Designing a minibinder for a SiaC family protein

The starting design is a largely helical minibinder of 94 residues that rests against a helical surface of its target, a SiaC family regulatory phosphoprotein domain-containing protein from Bacteroidota. All structures and binding effects here come from computation, not experiment.

Target: MSPTKNTPEILLNPEGIIRIRGRSIHENVIVFFAPVEDWITQYIINPASVTCVDMNLEYCNSASAKVLIHVLQKITYVSLKNKKFIFNWYYEDGDDDILERGEYFAAILDVPFNFIKIS

Starting design: SPPSEDDLELELEVQRLVRELKRAVDRGASEDELRRRIEAIEEAAEDNREIAREAFIQIIVLLSDSEPRSLLDELVEYFEETYGFPPPYPALNQ

Binder helix 3 supplies most of the interface. Its Q58, V61 and L62 cover a patch formed by target I44, I45, Y77, L80 and K81. Binder E54 and D65 form salt bridges with target K74 and K81, respectively, while K22 reaches from binder helix 1 to target L80 and N82. Each variant is made from, and compared with, the best design so far, called the template.

1. Q: Binder L12, in helix 1, has no stable contact with the target. What does L12R do? A: It is predicted to boost binding greatly, and the variant becomes the template. R12 has no lasting partner either, although binder I57 now rests against target Y77. Arginine may suit an exposed position better than leucine, but the contacts do not explain so large a gain.

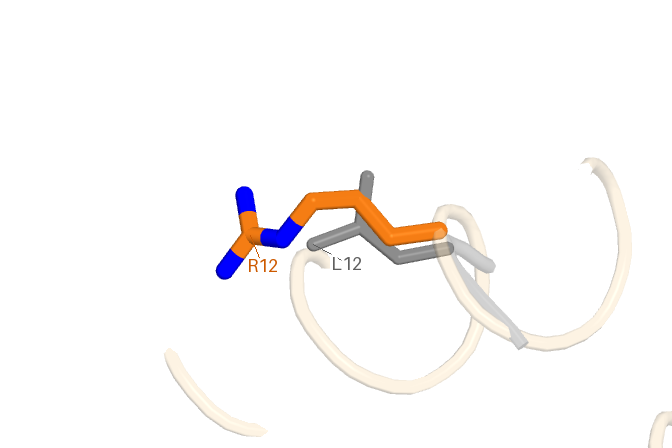
L12R, with the old side chain gray and the new one orange; target residues, blue in close-ups, are too distant to appear here. Each close-up shows one of several predicted models, with close polar atoms joined by dashes; the text follows the consensus of the predictions, so the two can differ.

2. Q: Binder P3, in the opening loop, and A55, in helix 3, lack steady partners, while D26 in helix 1 grazes target N82. What follows from P3F, D26E and A55G? A: They are expected to help, and all are kept. F3 lies against target K66, I69 and H70, whereas E26 and G55 add no contacts. Binder S1 and P2 reach target Y104 and binder L8 meets target I108, though binder L62 leaves target L80. The aromatic ring plausibly anchors the binder's N-terminus, but its contribution is not isolated.

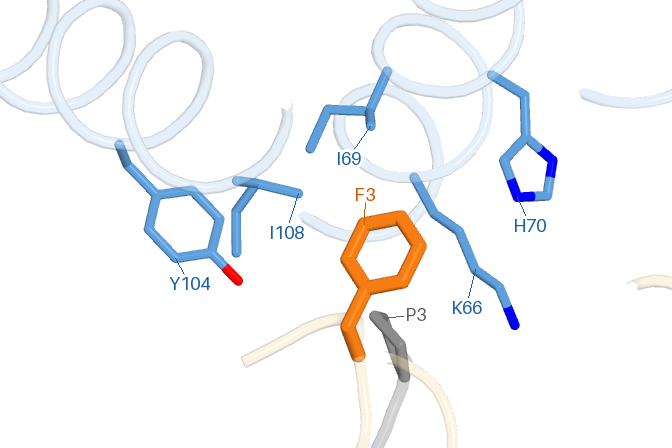
P3F near target K66, I69, H70, Y104 and I108, with the old binder superimposed on the new pose.

3. Q: Binder Q15, in helix 1, brushes target Q73. How does Q15F fare? A: The predicted effect is negative, so Q15 stays. The ring finds no stable partner, and the binder's N-terminus loses contacts with target Y104 and K66. A hydrophobic group with nothing to cover is probably a liability.

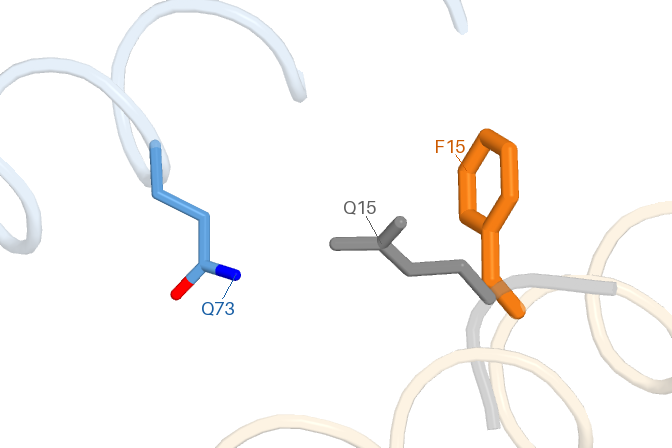
Q15F beside target Q73.

4. Q: Binder P88, in a loop, rests on target T41 and I45. What happens with P88A? A: It is predicted to be harmless but no improvement, and is not kept. Alanine only skims target Q42, while binder E11 gains a hydrogen bond to target Q73, which may offset the lost packing.

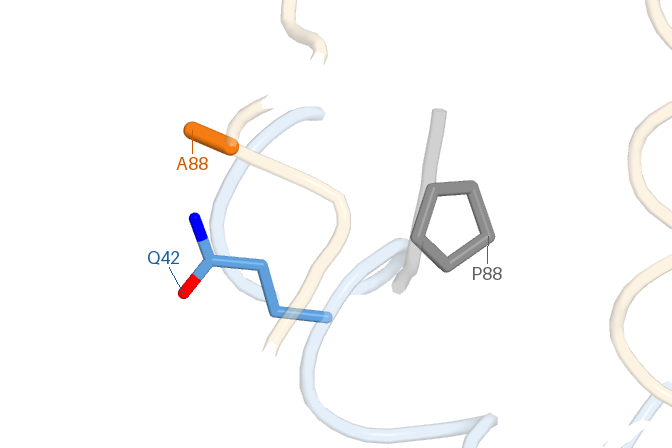
P88A near target Q42, with the old binder superimposed on the new pose.

5. Q: Binder E54, in helix 3, forms a salt bridge with target K74 and a hydrogen bond with target Y77. What about E54Q? A: It is expected to hurt badly, and the template stands. Glutamine makes only faint contact with those residues, and binder I57 leaves target Y77, though binder Y89 meets target I45. Glutamine has nearly the shape of glutamate, so the missing charge is the likely cause in this template.

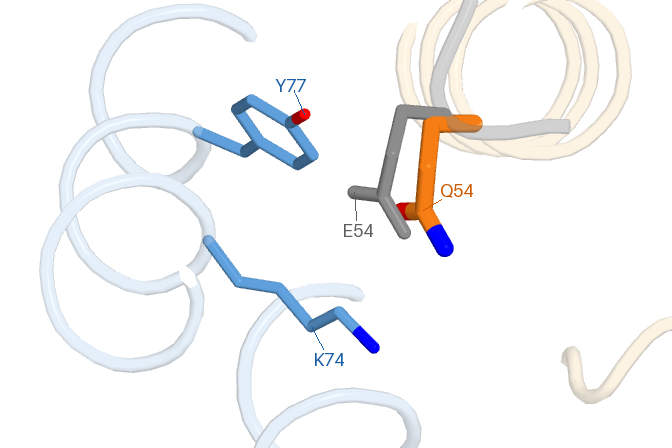
E54Q with target K74 and Y77.

6. Q: Binder P2, in the opening loop, lies against target K66 and Y104. What does P2L bring? A: It is predicted to be helpful and joins the template. Leucine contacts target S62 and Y104. Binder E11 gains a hydrogen bond to target Q73, while binder S1 loses its bond to target Y104. A longer, more flexible hydrophobic side chain may fit better beside the tyrosine ring.

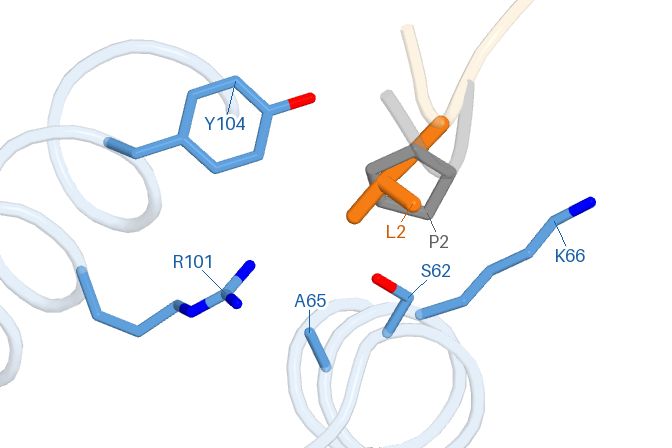
P2L among target S62, A65, K66, R101 and Y104.

7. Q: In binder helix 1, E11 hydrogen-bonds to target Q73 and V18 contacts target L80. Binder T82 in helix 4 has no steady partner, and P90 in helix 5 rests on target I45. How do E11S, V18A, T82N and P90E fare together? A: The predicted effect is positive, and all are carried forward. S11 keeps the bond to target Q73, while A18 and E90 only graze target L80 and Q42, respectively. Binder L2, E26 and L62 gain contacts with target A65, N82 and L80, in that order. Binder S64 leaves target I45, and binder E54 loses its salt bridge and hydrogen bond. The new contacts may outweigh these losses, but no single mutation can take the credit.

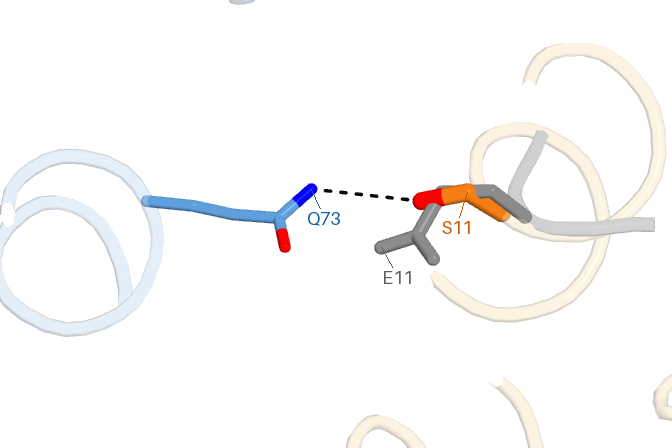
E11S beside target Q73.

8. Q: Binder K22, in helix 1, lies along target L80 and hydrogen-bonds to target N82. What does K22T do? A: It is predicted to diminish binding sharply and is dropped. The binder can no longer be placed reliably on the target. Threonine is probably too short to replace either lysine's hydrocarbon stem or its polar tip.

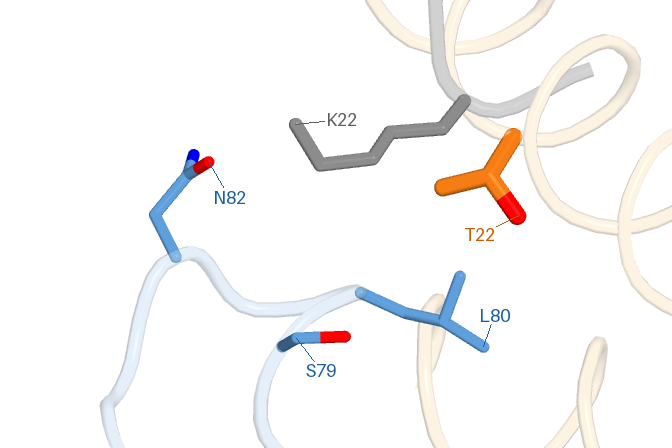
K22T overlaid on the earlier design's pose, near target S79, L80 and N82.

9. Q: Binder Q15 brushes target Q73, binder P88 contacts target I45, and binder Y89, in helix 5, skims target Q42. What comes of Q15F, P88A and Y89F? A: The set is predicted to be very harmful, so the template stands. F15, A88 and F89 meet target Y77, T41 and I45, respectively, and binder E54 regains its bonds. However, binder L2 leaves target A65 and binder F3 leaves target I108. Q15F alone also loosens the N-terminus, so it may contribute here.

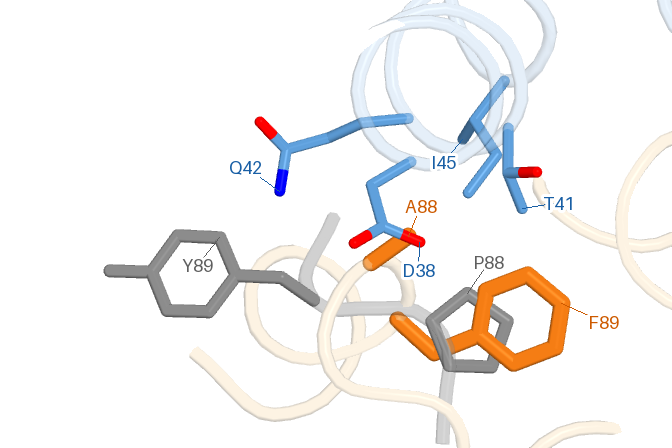
P88A and Y89F with target D38, T41, Q42 and I45.

10. Q: Binder R19 in helix 1 hydrogen-bonds to target S79, and binder Q58 in helix 3 lies against target Y77 and L80. The binder's loop residue D47 has no steady partner, and its E90 grazes target Q42. What about R19Q, D47S, Q58P and E90A? A: They are expected to hurt severely and are discarded. No dependable binding arrangement emerges. Proline may distort helix 3 at the heart of the interface, though the other mutations could share the blame.

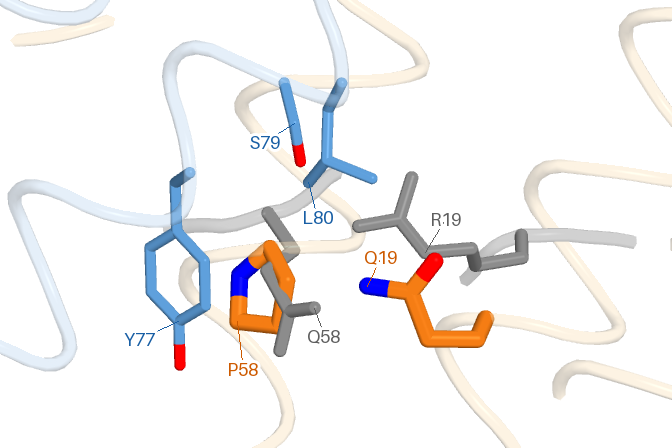
Q58P and R19Q with target Y77, S79 and L80.

11. Q: Binder L8, in helix 1, rests against target I108. How does L8I compare? A: The predicted effect is neutral, and L8 stays. Isoleucine touches target I108 only lightly, which suggests that this contact tolerates some loosening.

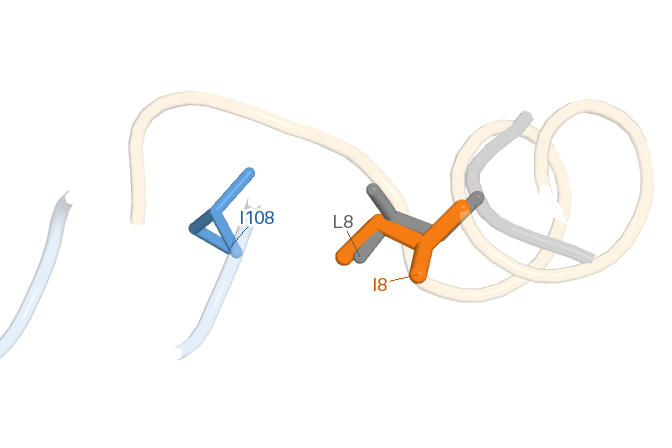
L8I beside target I108.

12. Q: Binder K22 engages target L80 and N82. Target I45 meets binder P88 and, faintly, A91 in binder helix 5. What follows from K22A, P88A and A91P? A: The predicted effect is strongly negative, and none is kept. A22 and P91 have no stable partners, A88 meets target Q42, and the binder shifts. Its E54 regains its bonds and its V61 reaches target I45, but its L2 loses target S62, A65 and Y104. Given the earlier single mutations at binder positions 22 and 88, losing the lysine is the leading suspect.

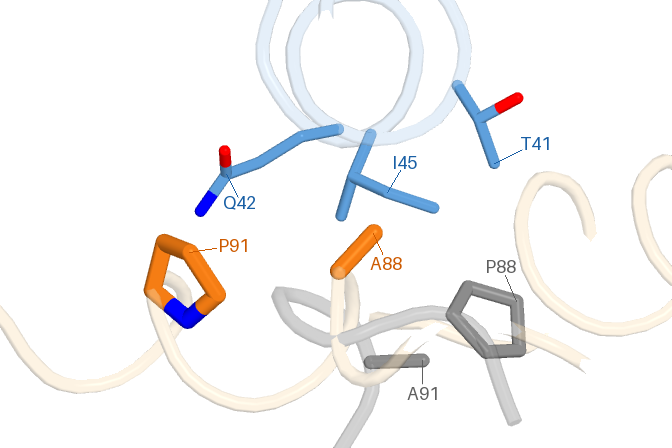
P88A and A91P near target T41, Q42 and I45.

13. Q: Binder F3 covers target K66, I69 and I108, and binder K22 engages target L80 and N82. Binder S64, in helix 3, hydrogen-bonds to target K81, and binder E90 grazes target Q42. What do F3M, K22R, S64T and E90D do? A: They are predicted to diminish binding and are not adopted. M3 only brushes target I108, and D90 has no steady partner. R22 keeps target L80 but bonds to the backbone of target S79 instead of N82. T64 keeps its bond and adds target I45. Losing the ring's packing or the lysine's bond may explain the decline.

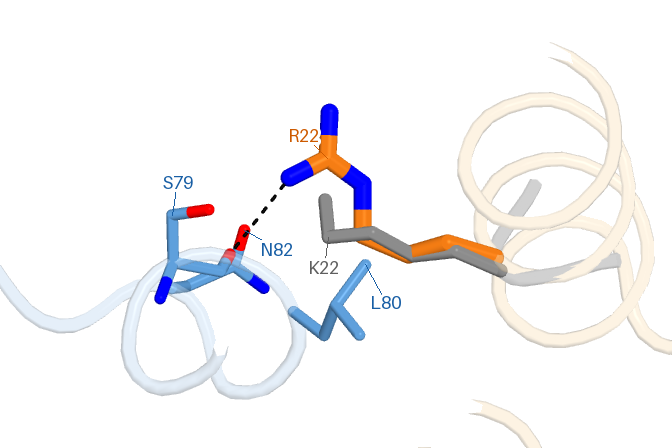
K22R with target S79, L80 and N82.

14. Q: Binder F3 covers target K66, I69 and I108, and binder S11 bonds to target Q73. Binder V61, in helix 3, sits among target I44, L80 and K81, and binder D65, in the next loop, pairs with that lysine. What happens with F3P, S11H, V61W and D65W? A: The combination is predicted to be highly harmful and is dropped. Its position on the target is uncertain. Tryptophan may crowd the valine's niche, and the salt-bridging acid and the F3 ring disappear as well.

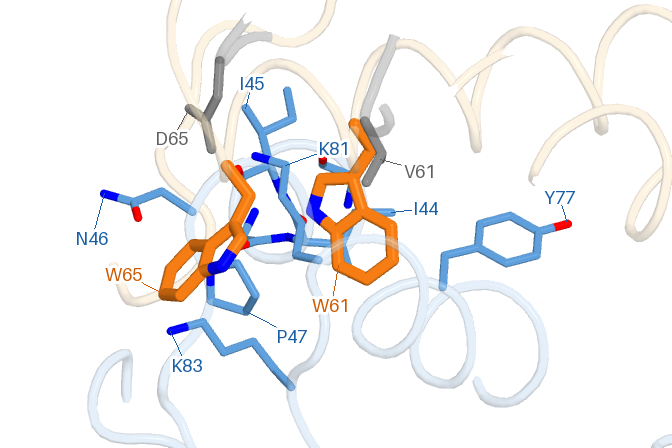
V61W and D65W overlaid on the earlier design's pose, near target residues including I44, I45, Y77 and K81.

15. Q: Binder I57, in helix 3, rests on target Y77. In binder helix 5, E90 and A91 skim target Q42 and I45, respectively. How do I57Y, E90Q and A91M fare? A: They are expected to hurt greatly, leaving the template unchanged. Y57 contacts target T41, I44, K74 and Y77 and hydrogen-bonds to the T41 backbone. Q90 and M91 lack stable partners, binder L62 leaves target L80, and binder R53 moves away from the like-charged target K74. The bulky ring may displace helix 3, but the contacts do not clearly explain the loss.

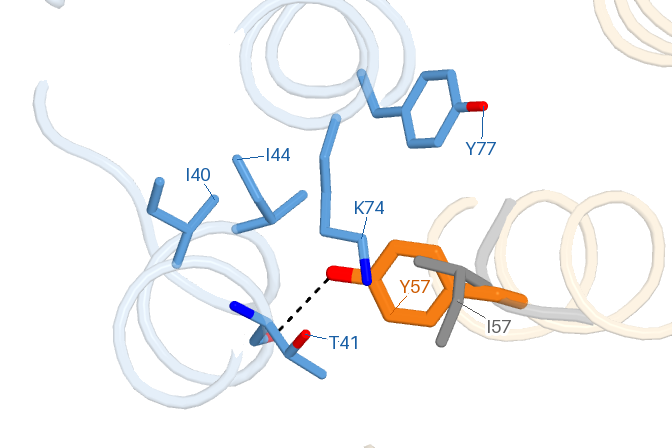
I57Y among target I40, T41, I44, K74 and Y77.

16. Q: Binder F3 covers target K66, I69 and I108. Binder A18, E50 (helix 3) and E90 lightly touch target L80, H70 and Q42, respectively. What comes of F3L, A18V, E50A and E90Q? A: They are predicted to diminish binding steeply and are discarded. L3 retains only target I69, while A50 and Q90 have no steady partners. V18 meets target L80 and binder E54 regains its bonds, but binder E26 and L62 lose target N82 and L80. Reduced packing at position 3 may matter, as may the removal of negative charge.

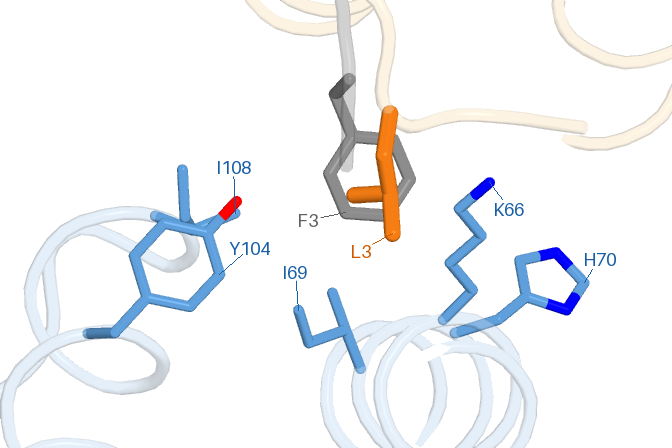
F3L with target K66, I69, H70, Y104 and I108.

17. Q: Binder D6, in helix 1, has no lasting target contact. What does D6E do? A: It is expected neither to help nor to hurt, so D6 stays. Glutamate also finds no partner, and binder R53 moves away from target K74. Exchanging acids outside the interface probably changes little.

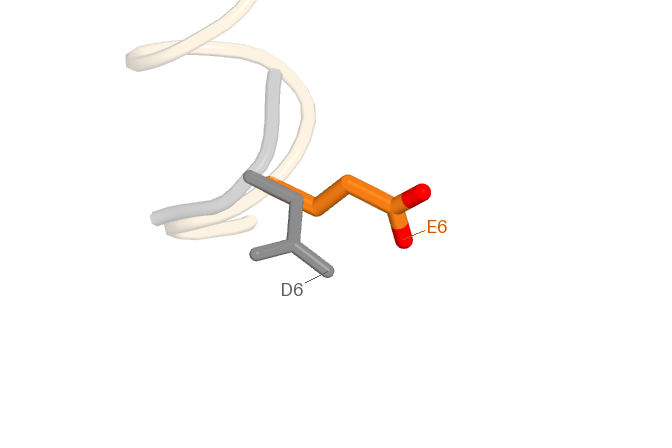
D6E, with no target residue near enough to show.

18. Q: Binder Q58 contacts target Y77 and L80, binder V61 sits among target I44, L80 and K81, and binder Y89 skims target Q42. What about Q58V, V61Y and Y89S? A: The predicted effect is heavily negative, and the template stands. The modelled complex is too uncertain to read contacts from. As with V61W, a large ring may overfill the valine's niche, though neither mutation is tested alone.

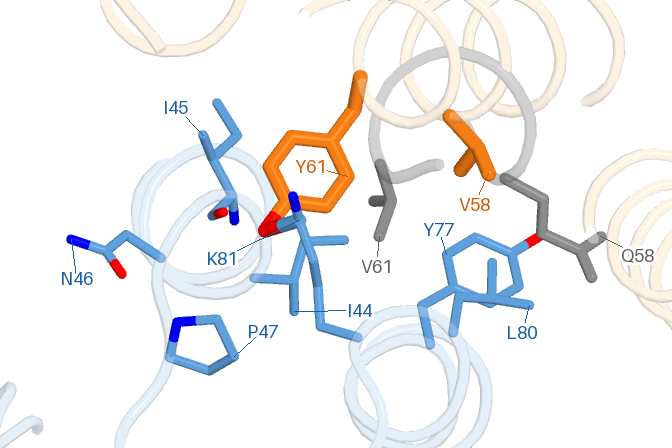
V61Y and Q58V near target residues including I44, I45, Y77, L80 and K81.

19. Q: Binder K22 lies along target L80 and bonds to target N82. How does K22F fare? A: It is predicted to be very harmful and is not kept. No trustworthy placement emerges. Phenylalanine is hydrophobic but rigid and lacks a polar tip, so this position seems to need lysine's flexible reach and hydrogen bonding.

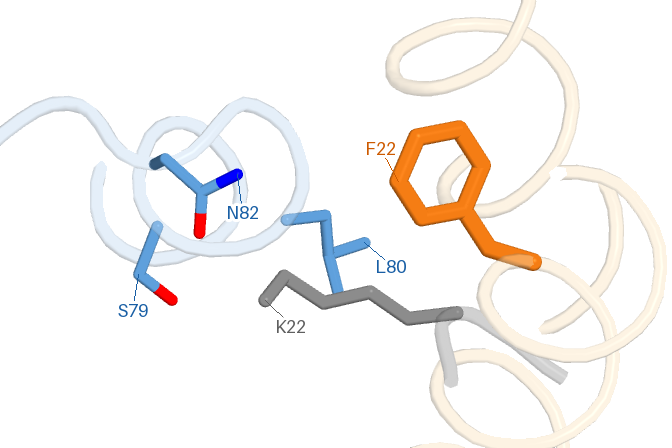
K22F overlaid on the earlier design's pose, near target S79, L80 and N82.

The best design overall is variant 7, which carries P2L, P3F, E11S, L12R, V18A, D26E, A55G, T82N and P90E. It is predicted to bind far better than the starting design, and its interface is modelled with confidence.

Final design: SLFSEDDLELSREVQRLARELKRAVERGASEDELRRRIEAIEEAAEDNREIAREGFIQIIVLLSDSEPRSLLDELVEYFEENYGFPPPYEALNQ

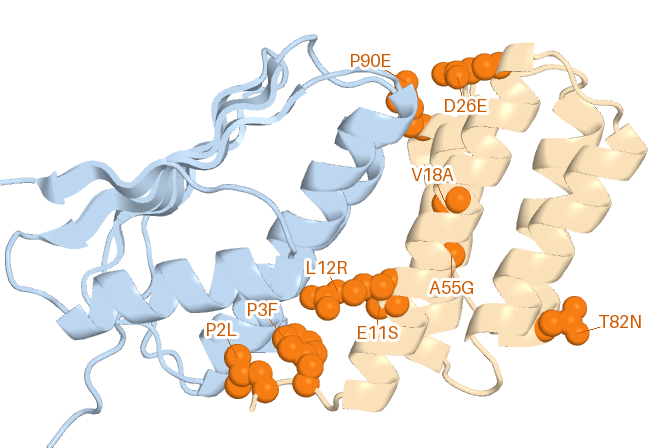
The whole final complex, with the target pale blue, the binder pale orange and side chains that differ from the start as orange spheres.

The predictions favor a binder that holds the target patch around Y77, L80 and K81 while its N-terminus reaches target I69, Y104 and I108. At the first patch, they favor aliphatic side chains at binder 57, 61 and 62, glutamine at 58, and S64 and D65 as polar partners for target K81. Lysine at binder 22 is the clearest preference, since every variant replacing it fares worse. An acid at binder 54 matters in an early template, although its bonds are absent from the final model.

At the second patch, the predictions favor leucine at binder 2 and, judging from combined mutations, phenylalanine at 3. Along helix 1 they favor arginine at 12, which in the final model hydrogen-bonds to the backbone of target A107 and I108. Binder S11, R19 and E26 add hydrogen bonds to target Q73, S79 and N82.

The predictions disfavor phenylalanine at binder 15 or 22. With less certainty, because other mutations accompany them, they also disfavor large rings at binder 57, 61 or 65 and proline at 58.